Editing an antibody Fv against a bacterial peptide ABC transporter substrate-binding protein

The target, a bacterial peptide ABC transporter substrate-binding protein or one domain of it, had this sequence: MPTIQVEGRGSFQVEEGTKLVLALEDNDVDILHRCGGNARCTTCRVEVLAGDAGPVEEAEAKILDAKGFREENIRLSCQIRVQSDLTVKPVMTATDSGMDPGTRPQD

The starting antibody Fv was: VH: QVQLVESGAEVKKPGSSVKVSCKASGGSLSTGAMSWVRQAPGRGLEWMGRFRGAKDKANYAQNFPGRVTITADKSTSTVYMELRSLTSDDTAVYYCARAFGQDALAVWGQGTMVTVSS VL: AIRMTQSPSTLSASVGDRVTITCRASQTIYSRLAWYQQKPGKAPKLLIYDTDMLLSGVPSRFSGSGSGTEFTLTISSLQPDDFATYYCQQGYQDGSITFGQGTRLEIK

Predicted structure:
């Protein structure tokens, strides 16, 4: 089972293929997902500090590029299926903003 | 949500230093970043620098070369901004603000008035 | 550093008016622009991030648009609570944040 290390918060294990944004939410990380996991709002951004987050598909690449976040280590957690160990940093959280995280993304 | 409470108003003489504190509650310094922004009376907003808790590291605006130091005490959840070699042009309200994402500042302290006069 | 220029510097308007404030960046910031509202004696309040994303609790009469170097804040039907100073802000340039000079929206 892959281990997810969250910078400054600890770690947990998930089943391979778990959607990263759901893994974070279900393990008490208050990451935002305001569009409901549809690669539109980018509030589910993570920095990928270590590990292989898998390929960047067209929709994710397009929105990150348009918004100017197309840096090598920024990904949308709603677009990542966990295949192996990852170390990530949630970028946008309820704690930092007072915003409701949004509708739970689909599996 | 994080809440930010700043230290009280200060009156300073030219040539001295000031150190303003910003205590965070409801959020960890280790998982976020804190900026300092000032505003002279009747003027606009001016970013001074930020502290990144996970990196334990600060970076600064270019228009304060060598004059600003931003530090933190994670055990008290407090960030500090020290401004040295004060002049009357440094009279301003000094705000701390919690980063939201890479760029935005969503939660702000109440502001600390620093007055520099002879 | 990326310079942010707002126009107009002062805008007089009546309740119910549609108002538009513009912000121009000296170089592309893609869509990495925020808008703040500030009332006298108060800290700035974040309204919009990433050009067009409203924070929770911000009324839907506020909207943002633009990309690259040109951006707008629009208030579709001005309310009494909206008379304030507005600032745009970029943070695209690594390690640097800059604000526009502000637009004071006052009652006509």
């Amino acid at each position: 089972m892959p281990t997810i290390q969250v910078e400054g918060r600890g770690s947990f294990q998930v089943e391979e293929g778990t959607k990263l944004v759901l893994a974070l939410e279900d393990n008490d990380v208050d990451i935002l997902h305001r569009c409901g996991g549809n690669a539109r709002c980018t509030t589910c951004r993570v920095e990928v500090l270590a590990g292989d987050a898998g390929p960047v598909e067209e929709a994710e690449a397009k929105i990150l590029d348009a918004k100017g976040f197309r840096e090598e280590n920024i990904r949308l957690s709603c677009q990542i299926r966990v295949q192996s160990d990852l170390t990530v940093k949630p970028v946008m959280t309820a704690t930092d903003s007072g915003m409701d995280p949004g509708t739970r993304p689909q599996d | 949500q994080v809440q930010l409470v700043e230290s009280g108003a200060e009156v300073k003489k030219p040539g001295s230093s000031v150190k303003v504190s910003c205590k965070a509650s409801g959020g960890s310094l280790s998982t976020g970043a804190m900026s300092w922004v000032r505003q002279a009376p009747g003027r606009g907003l001016e970013w001074m620098g930020r502290f990144r808790g996970a990196k334990d590291k600060a970076n600064y605006a270019q228009n304060f070369p060598g004059r600003v130091t931003i530090t933190a005490d994670k055990s008290t959840s407090t960030v500090y901004m020290e401004l040295r070699s004060l002049t009357s042009d440094d009279t301003a309200v000094y705000y701390c603000a919690r980063a939201f994402g890479q760029d935005a500042l969503a939660v702000w302290g109440q502001g600390t008035m620093v007055t520099v006069s002879s | 550093a990326i310079r942010m220029t707002q126009s107009p510097s002062t805008l007089s308007a009546s309740v119910g008016d549609r108002v538009t404030i513009t912000c121009r960046a000296s170089q592309t910031i893609y869509s990495r622009l925020a808008w703040y509202q500030q009332k006298p004696g108060k800290a700035p309040k974040l309204l919009i991030y990433d050009t067009d994303m409203l924070l929770s609790g911000v009324p839907s009469r506020f909207s943002g648009s633009g990309s690259g170097t040109e951006f707008t804040l629009t208030i579709s039907s001005l309310q009494p609570d909206d008379f304030a100073t507005y600032y745009c802000q970029q943070g695209y340039q690594d390690g640097s944040i800059t604000f526009g000079q502000g637009t004071r929206l006052e009652i006509k």

Numbering is sequential along each chain. Antibody residues are labelled VH or VL, and unlabelled residues belong to the target. Every structure and outcome here was computed, and none was confirmed by experiment.

The starting site mixed nonpolar and charged surfaces. VH Phe100, in CDR-H3, lay against Leu32, Met92, Ser97 and Met99, with VL Tyr49 sharing the methionines. VH Arg98 paired with Asp96, and VL Asp50 with Arg45. CDR-L1 covered Lys67 to Phe69, while CDR-H1 and CDR-H2 met Glu7 to Arg9.

Round 1 introduced VH T31E+A99E+Q102R, and the modelled interaction got stronger. VH Thr31 had simply rested against Gly8 and Arg9; glutamate added a salt bridge to Arg9 and a backbone hydrogen bond with Lys89. VH Arg102 gave up the glutamine's contacts with Arg45 and Phe69 to pair with Glu47 and Glu72 and lie against Val91. VH Glu99 only grazed Asp96, as alanine had, and VH Lys55 gained a salt bridge to Glu7. Better charge matching probably helped, though no edit was isolated. This became the working design.

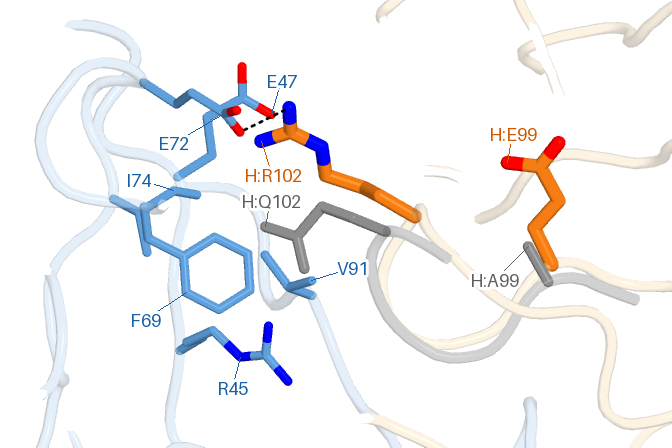
VH Q102R and A99E near Arg45, Glu47, Phe69, Glu72 and Val91, with old side chains in gray, new ones in orange and target residues in blue. Throughout, dashed lines are the polar contacts of just the one model drawn; the text counts only contacts that most of the models share.

Round 2, VH E31K+F100E+R102Y with VL Y30R, came out far behind in the prediction. No reliable binding arrangement emerged, so only the old contacts offer clues. The edits put a positive charge where Arg9 had a partner, placed a carboxylate at the nonpolar patch and removed the arginine serving Glu47 and Glu72.

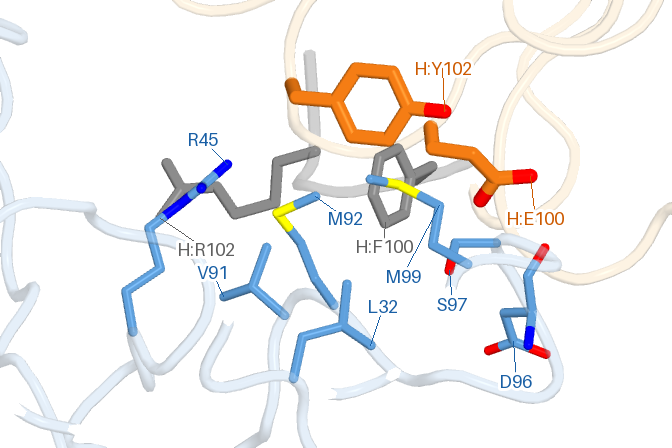
VH F100E and R102Y with Leu32, Arg45, Val91, Met92 and Met99.

In round 3, VH E31K+G101F with VL Y92K was predicted to be severely damaging, again leaving the pose uncertain. Besides the charge reversal facing Arg9, a large ring replaced VH Gly101, whose backbone had hydrogen-bonded to that of Val91, and may have crowded this close approach. VL Tyr92 had been peripheral.

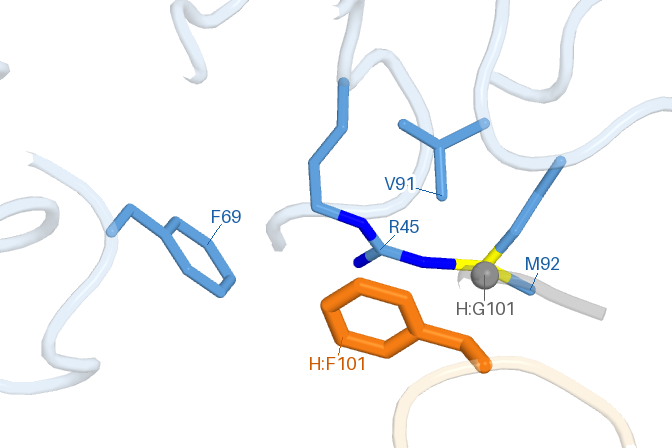
VH G101F with Arg45, Phe69, Val91 and Met92.

Round 4 combined VH F100S with VL Y30S+S31Q, and the modelled interaction got much weaker, with no trustworthy placement of the Fv. Serine could plausibly replace neither the ring of VH Phe100 against Leu32 and the methionines nor that of VL Tyr30 against Lys67 and Gly68.

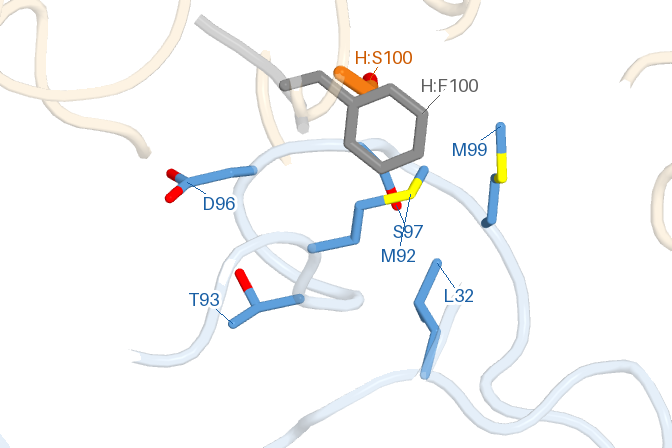
VH F100S with Leu32, Met92, Ser97 and Met99.

Round 5, VH A106G with VL Y30R+S56T, was predicted to be tolerated. VL Arg30 kept the tyrosine's contacts with Lys67 and Gly68 and added a salt bridge to Glu71, suggesting that a ring was not essential there. VH Gly106 lost the alanine's contact with Ser97, and VL Thr56 remained as marginal as serine. Gains and losses may have cancelled, and the working design was unchanged.

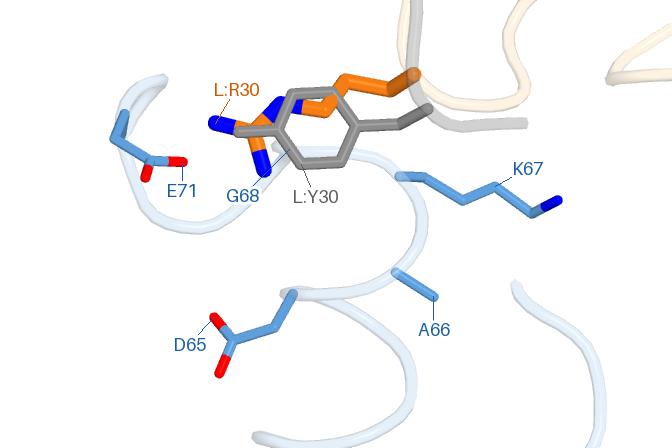
VL Y30R with Lys67, Gly68 and Glu71.

In round 6, VL S56D came out ahead in the prediction. This CDR-L2 serine had only brushed Arg34, Met99 and Asp100. Aspartate formed a salt bridge with Arg34, settled against Met99 and hydrogen-bonded to the backbone of Asp100. As the only edit it earned the credit, probably by supplying a nearby arginine with a countercharge, and it joined the working design.

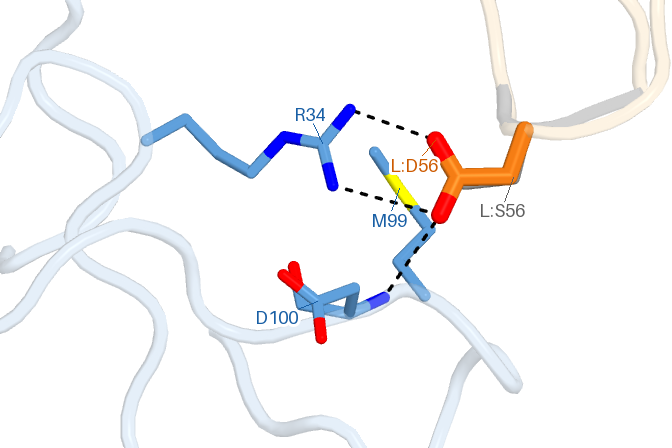
VL S56D with Arg34, Met99 and Asp100.

With VH G26L+K55Y+E99D in round 7, the modelled interaction weakened sharply. VH Tyr55 exchanged the lysine's salt bridge to Glu7 for a hydrogen bond to Glu47. VH Leu26 found no lasting partner, and VH Asp99 stayed at the fringe of Asp96. Across the site, VL Asp50 switched from Arg45 to Lys67, hinting that the whole Fv had shifted.

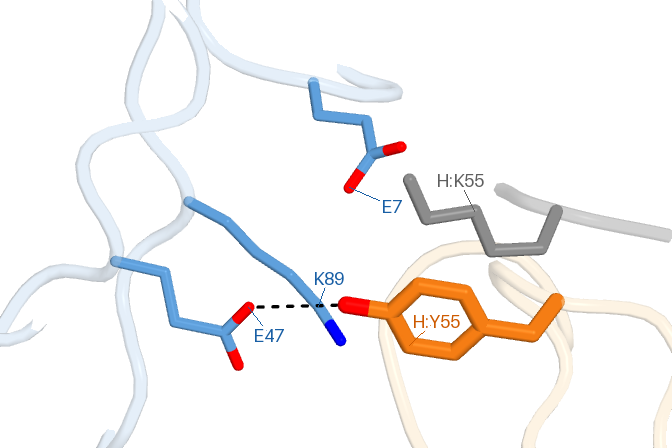
VH K55Y with Glu7, Glu47 and Lys89.

Round 8, VH E31G+F100L+V107G with VL Y49R, was predicted to be very damaging and yielded no dependable complex. Glycine removed the charge facing Arg9, and both rings contacting Met92 and Met99 were replaced, by a smaller leucine and a charged arginine. Any of these losses could have contributed.

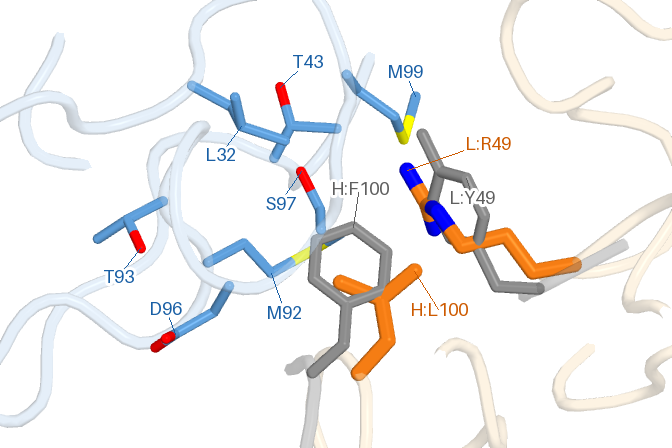
VH F100L and VL Y49R with Leu32, Thr43, Met92 and Met99.

VL Y30S+R32K+Y49H+L55A, in round 9, fell far behind in the prediction, and its docking was unresolved. VL Arg32 had touched Lys67 and Phe69, hydrogen-bonded to the Gly68 backbone and paired with Glu72. Lysine retains the charge but lacks the flat guanidinium group suited to such combined duties. The other edits shrank side chains covering Lys67 and the methionines.

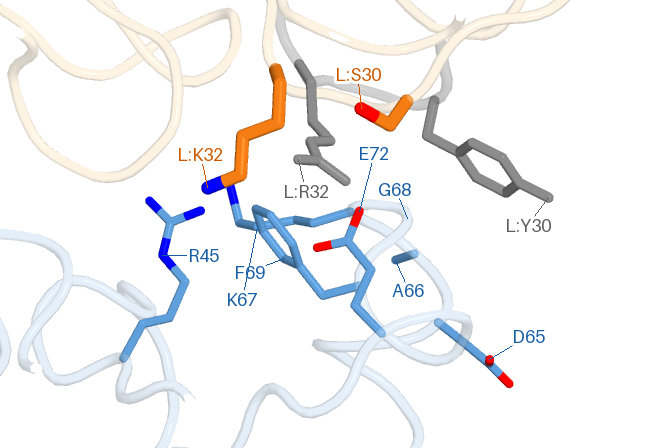
VL R32K and Y30S, laid onto the earlier design's pose, with Lys67, Gly68, Phe69 and Glu72.

Round 10, VH L105V, left the modelled interaction essentially unchanged. Neither leucine nor valine made persistent contact with the target from this CDR-H3 position, which fits the neutral result. The working design kept leucine.

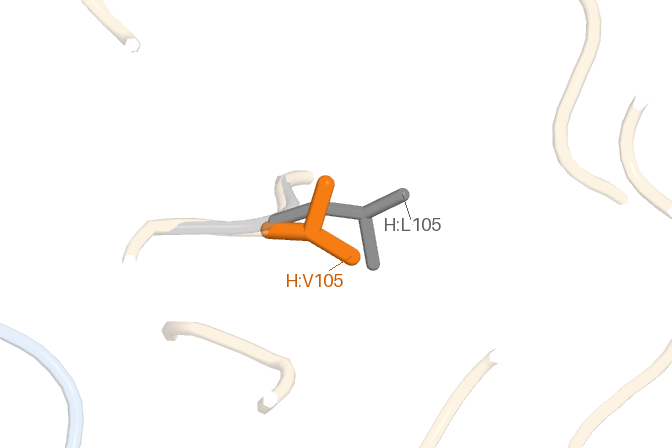
VH L105V, with no target residue close enough to be drawn.

In round 11, VH E31D+R98K+A106H with VL D50Q came out far behind in the prediction. The shorter VH Asp31 lost Arg9 and Lys89 and sat near the like-charged Asp96, while VH Lys98 failed to keep the arginine's salt bridge to Asp96. VH His106 gained a hydrogen bond to the Ser97 backbone. VL Gln50 left Arg45 for Lys67 and Phe69, and VH Asp103 took over Arg45, but the Glu7 contacts and the Val91 backbone bond disappeared. Preserving charge at VH 31 and 98 had not preserved the pairings.

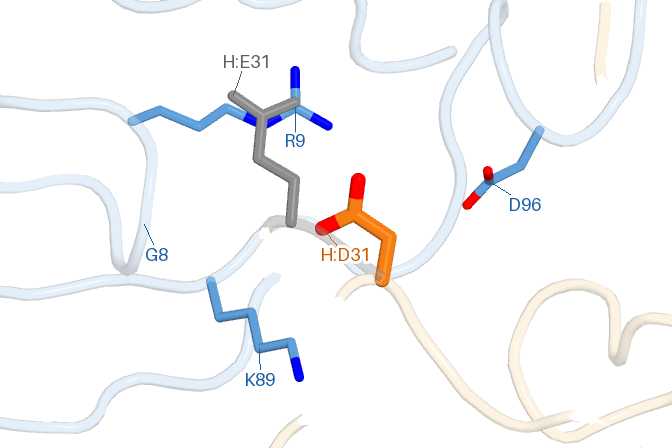
VH E31D with Gly8, Arg9, Lys89 and Asp96.

Round 12 brought VH D103R with VL S31Y+R32I, and the modelled interaction became much weaker. VL Ile32 kept none of the arginine's contacts from Lys67 to Glu72, a likely cost of placing a short nonpolar group at a polar site. VL Tyr31 merely touched Lys67, as serine had, and VH Arg103 found no partner.

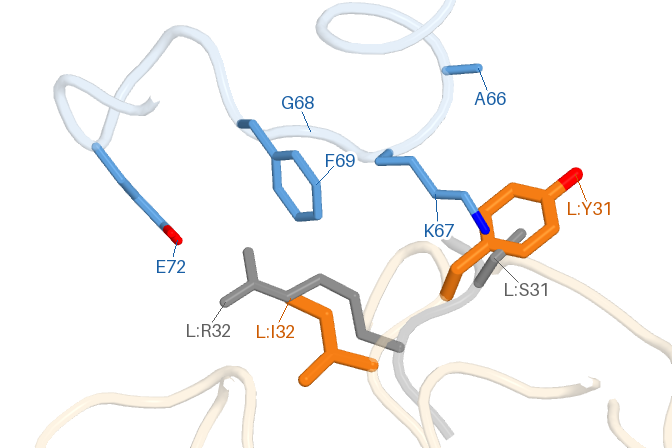
VL R32I and S31Y with Lys67, Gly68, Phe69 and Glu72.

Round 13, VH R98K+A106N with VL Y49V+D56N, was predicted to be damaging. VL Asn56 stayed against Met99 and hydrogen-bonded to the Gly98 backbone, but lost the Arg34 salt bridge. VH Lys98 let go of Asp96, and VL Val49 scarcely reached Met92, where tyrosine had spanned Thr43 and both methionines. A new hydrogen bond from VH Asn106 to the Asp96 backbone apparently could not compensate.

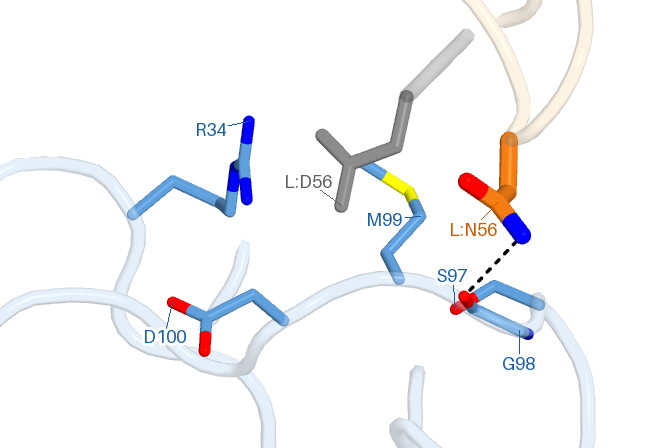
VL D56N with Arg34, Gly98, Met99 and Asp100.

Round 14, VH L105V with VL T51A+L55M+I97Y, was predicted to be advantageous, and all these edits entered the working design. VL Met55 lay against Met99 as leucine had, and the other edited positions stayed clear of the target. VH Phe100 lost touch with Met99, and VL Arg32 with Lys67. The contacts do not explain the gain. Since VH L105V alone had been neutral, the VL edits may have contributed, perhaps through loop support.

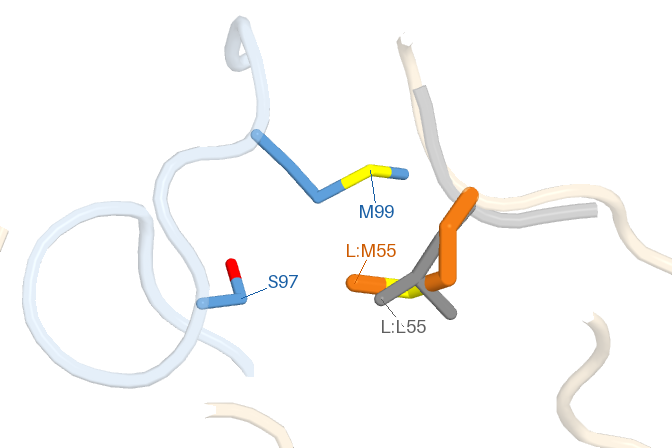
VL L55M with Ser97 and Met99.

In round 15, VH S30K+G101L with VL Y30F+D50N made the modelled interaction far weaker. VH Leu101 reached Thr43, Met92 and Arg45 but gave up the glycine's backbone bond to Val91. VL Asn50 traded the Arg45 salt bridge for a backbone hydrogen bond with Lys67, while VL Phe30 kept the tyrosine's contacts and added Arg70. VH Lys30 lost the serine's contact with Gly8. The added nonpolar contact seemingly did not repay the lost polar pairings.

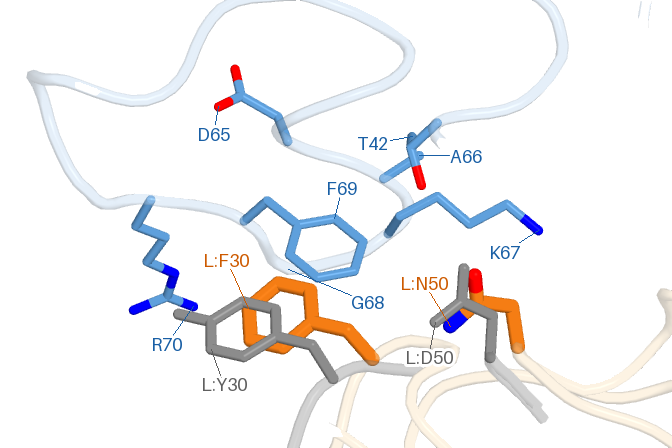
VL Y30F and D50N with Lys67, Gly68, Phe69 and Arg70.

Round 16, VH E99N+A106E+V107S, came out far behind in the prediction. VH Glu106 lost the alanine's close fit against Ser97 and brought a negative charge near Asp96, possibly causing repulsion. VH Asn99 and VH Ser107 lost their predecessors' light contacts. The VH Lys55 salt bridge to Glu7 and the VH Val2 backbone bond to Thr95 also vanished, suggesting a wider disturbance.

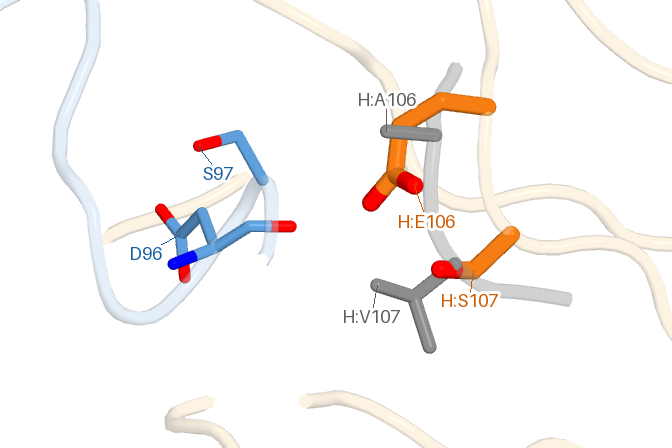
VH A106E and V107S with Asp96 and Ser97.

The best design overall came from round 14 and carried VH T31E+A99E+Q102R+L105V with VL T51A+L55M+S56D+I97Y. It came out far ahead of the start in the prediction, with a confidently modelled interface.

Its sequence was: VH: QVQLVESGAEVKKPGSSVKVSCKASGGSLSEGAMSWVRQAPGRGLEWMGRFRGAKDKANYAQNFPGRVTITADKSTSTVYMELRSLTSDDTAVYYCAREFGRDAVAVWGQGTMVTVSS VL: AIRMTQSPSTLSASVGDRVTITCRASQTIYSRLAWYQQKPGKAPKLLIYDADMLMDGVPSRFSGSGSGTEFTLTISSLQPDDFATYYCQQGYQDGSYTFGQGTRLEIK

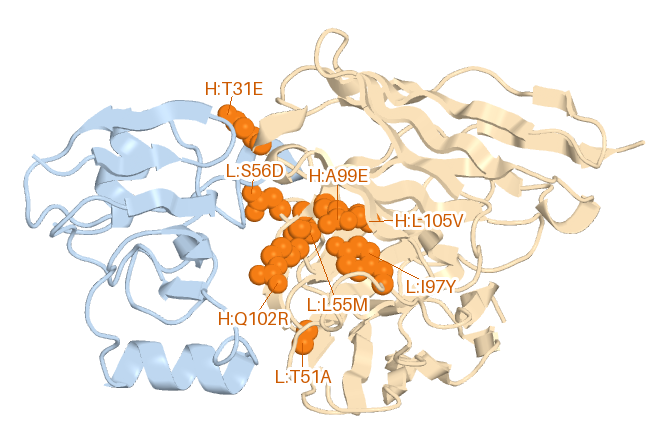
The whole final complex, with the target in pale blue, the binder in pale orange and side chains that differ from the start as orange spheres.

For this target, the predictions favor a nonpolar core surrounded by matched charges. The patch formed by Leu32, Met92 and Met99 was best served by aromatic VH Phe100 and VL Tyr49, with methionine or leucine at VL 55. The target's arginines suited acidic partners: VL Asp56 for Arg34, the only gain traced to a single edit, VH Glu31 for Arg9 and VL Asp50 for Arg45. Its acids suited long basic side chains: VH Arg102 for Glu47 and Glu72, VL Arg32 for Glu72, VH Arg98 for Asp96 and VH Lys55 for Glu7. Glycine at VH 101 allowed backbone pairing with Val91, alanine at VH 106 fitted against Ser97, and tyrosine or arginine at VL 30 could cover Lys67 and Gly68.

The predictions disfavor shrinking or charging the core rings, adding bulk at VH 101, placing more acid near Asp96, and reversing or removing paired charges. Even swaps of glutamate to aspartate or arginine to lysine at paired positions appeared only in variants that fell behind. These warnings rest on combined edits, so the blame for any one position remains an inference.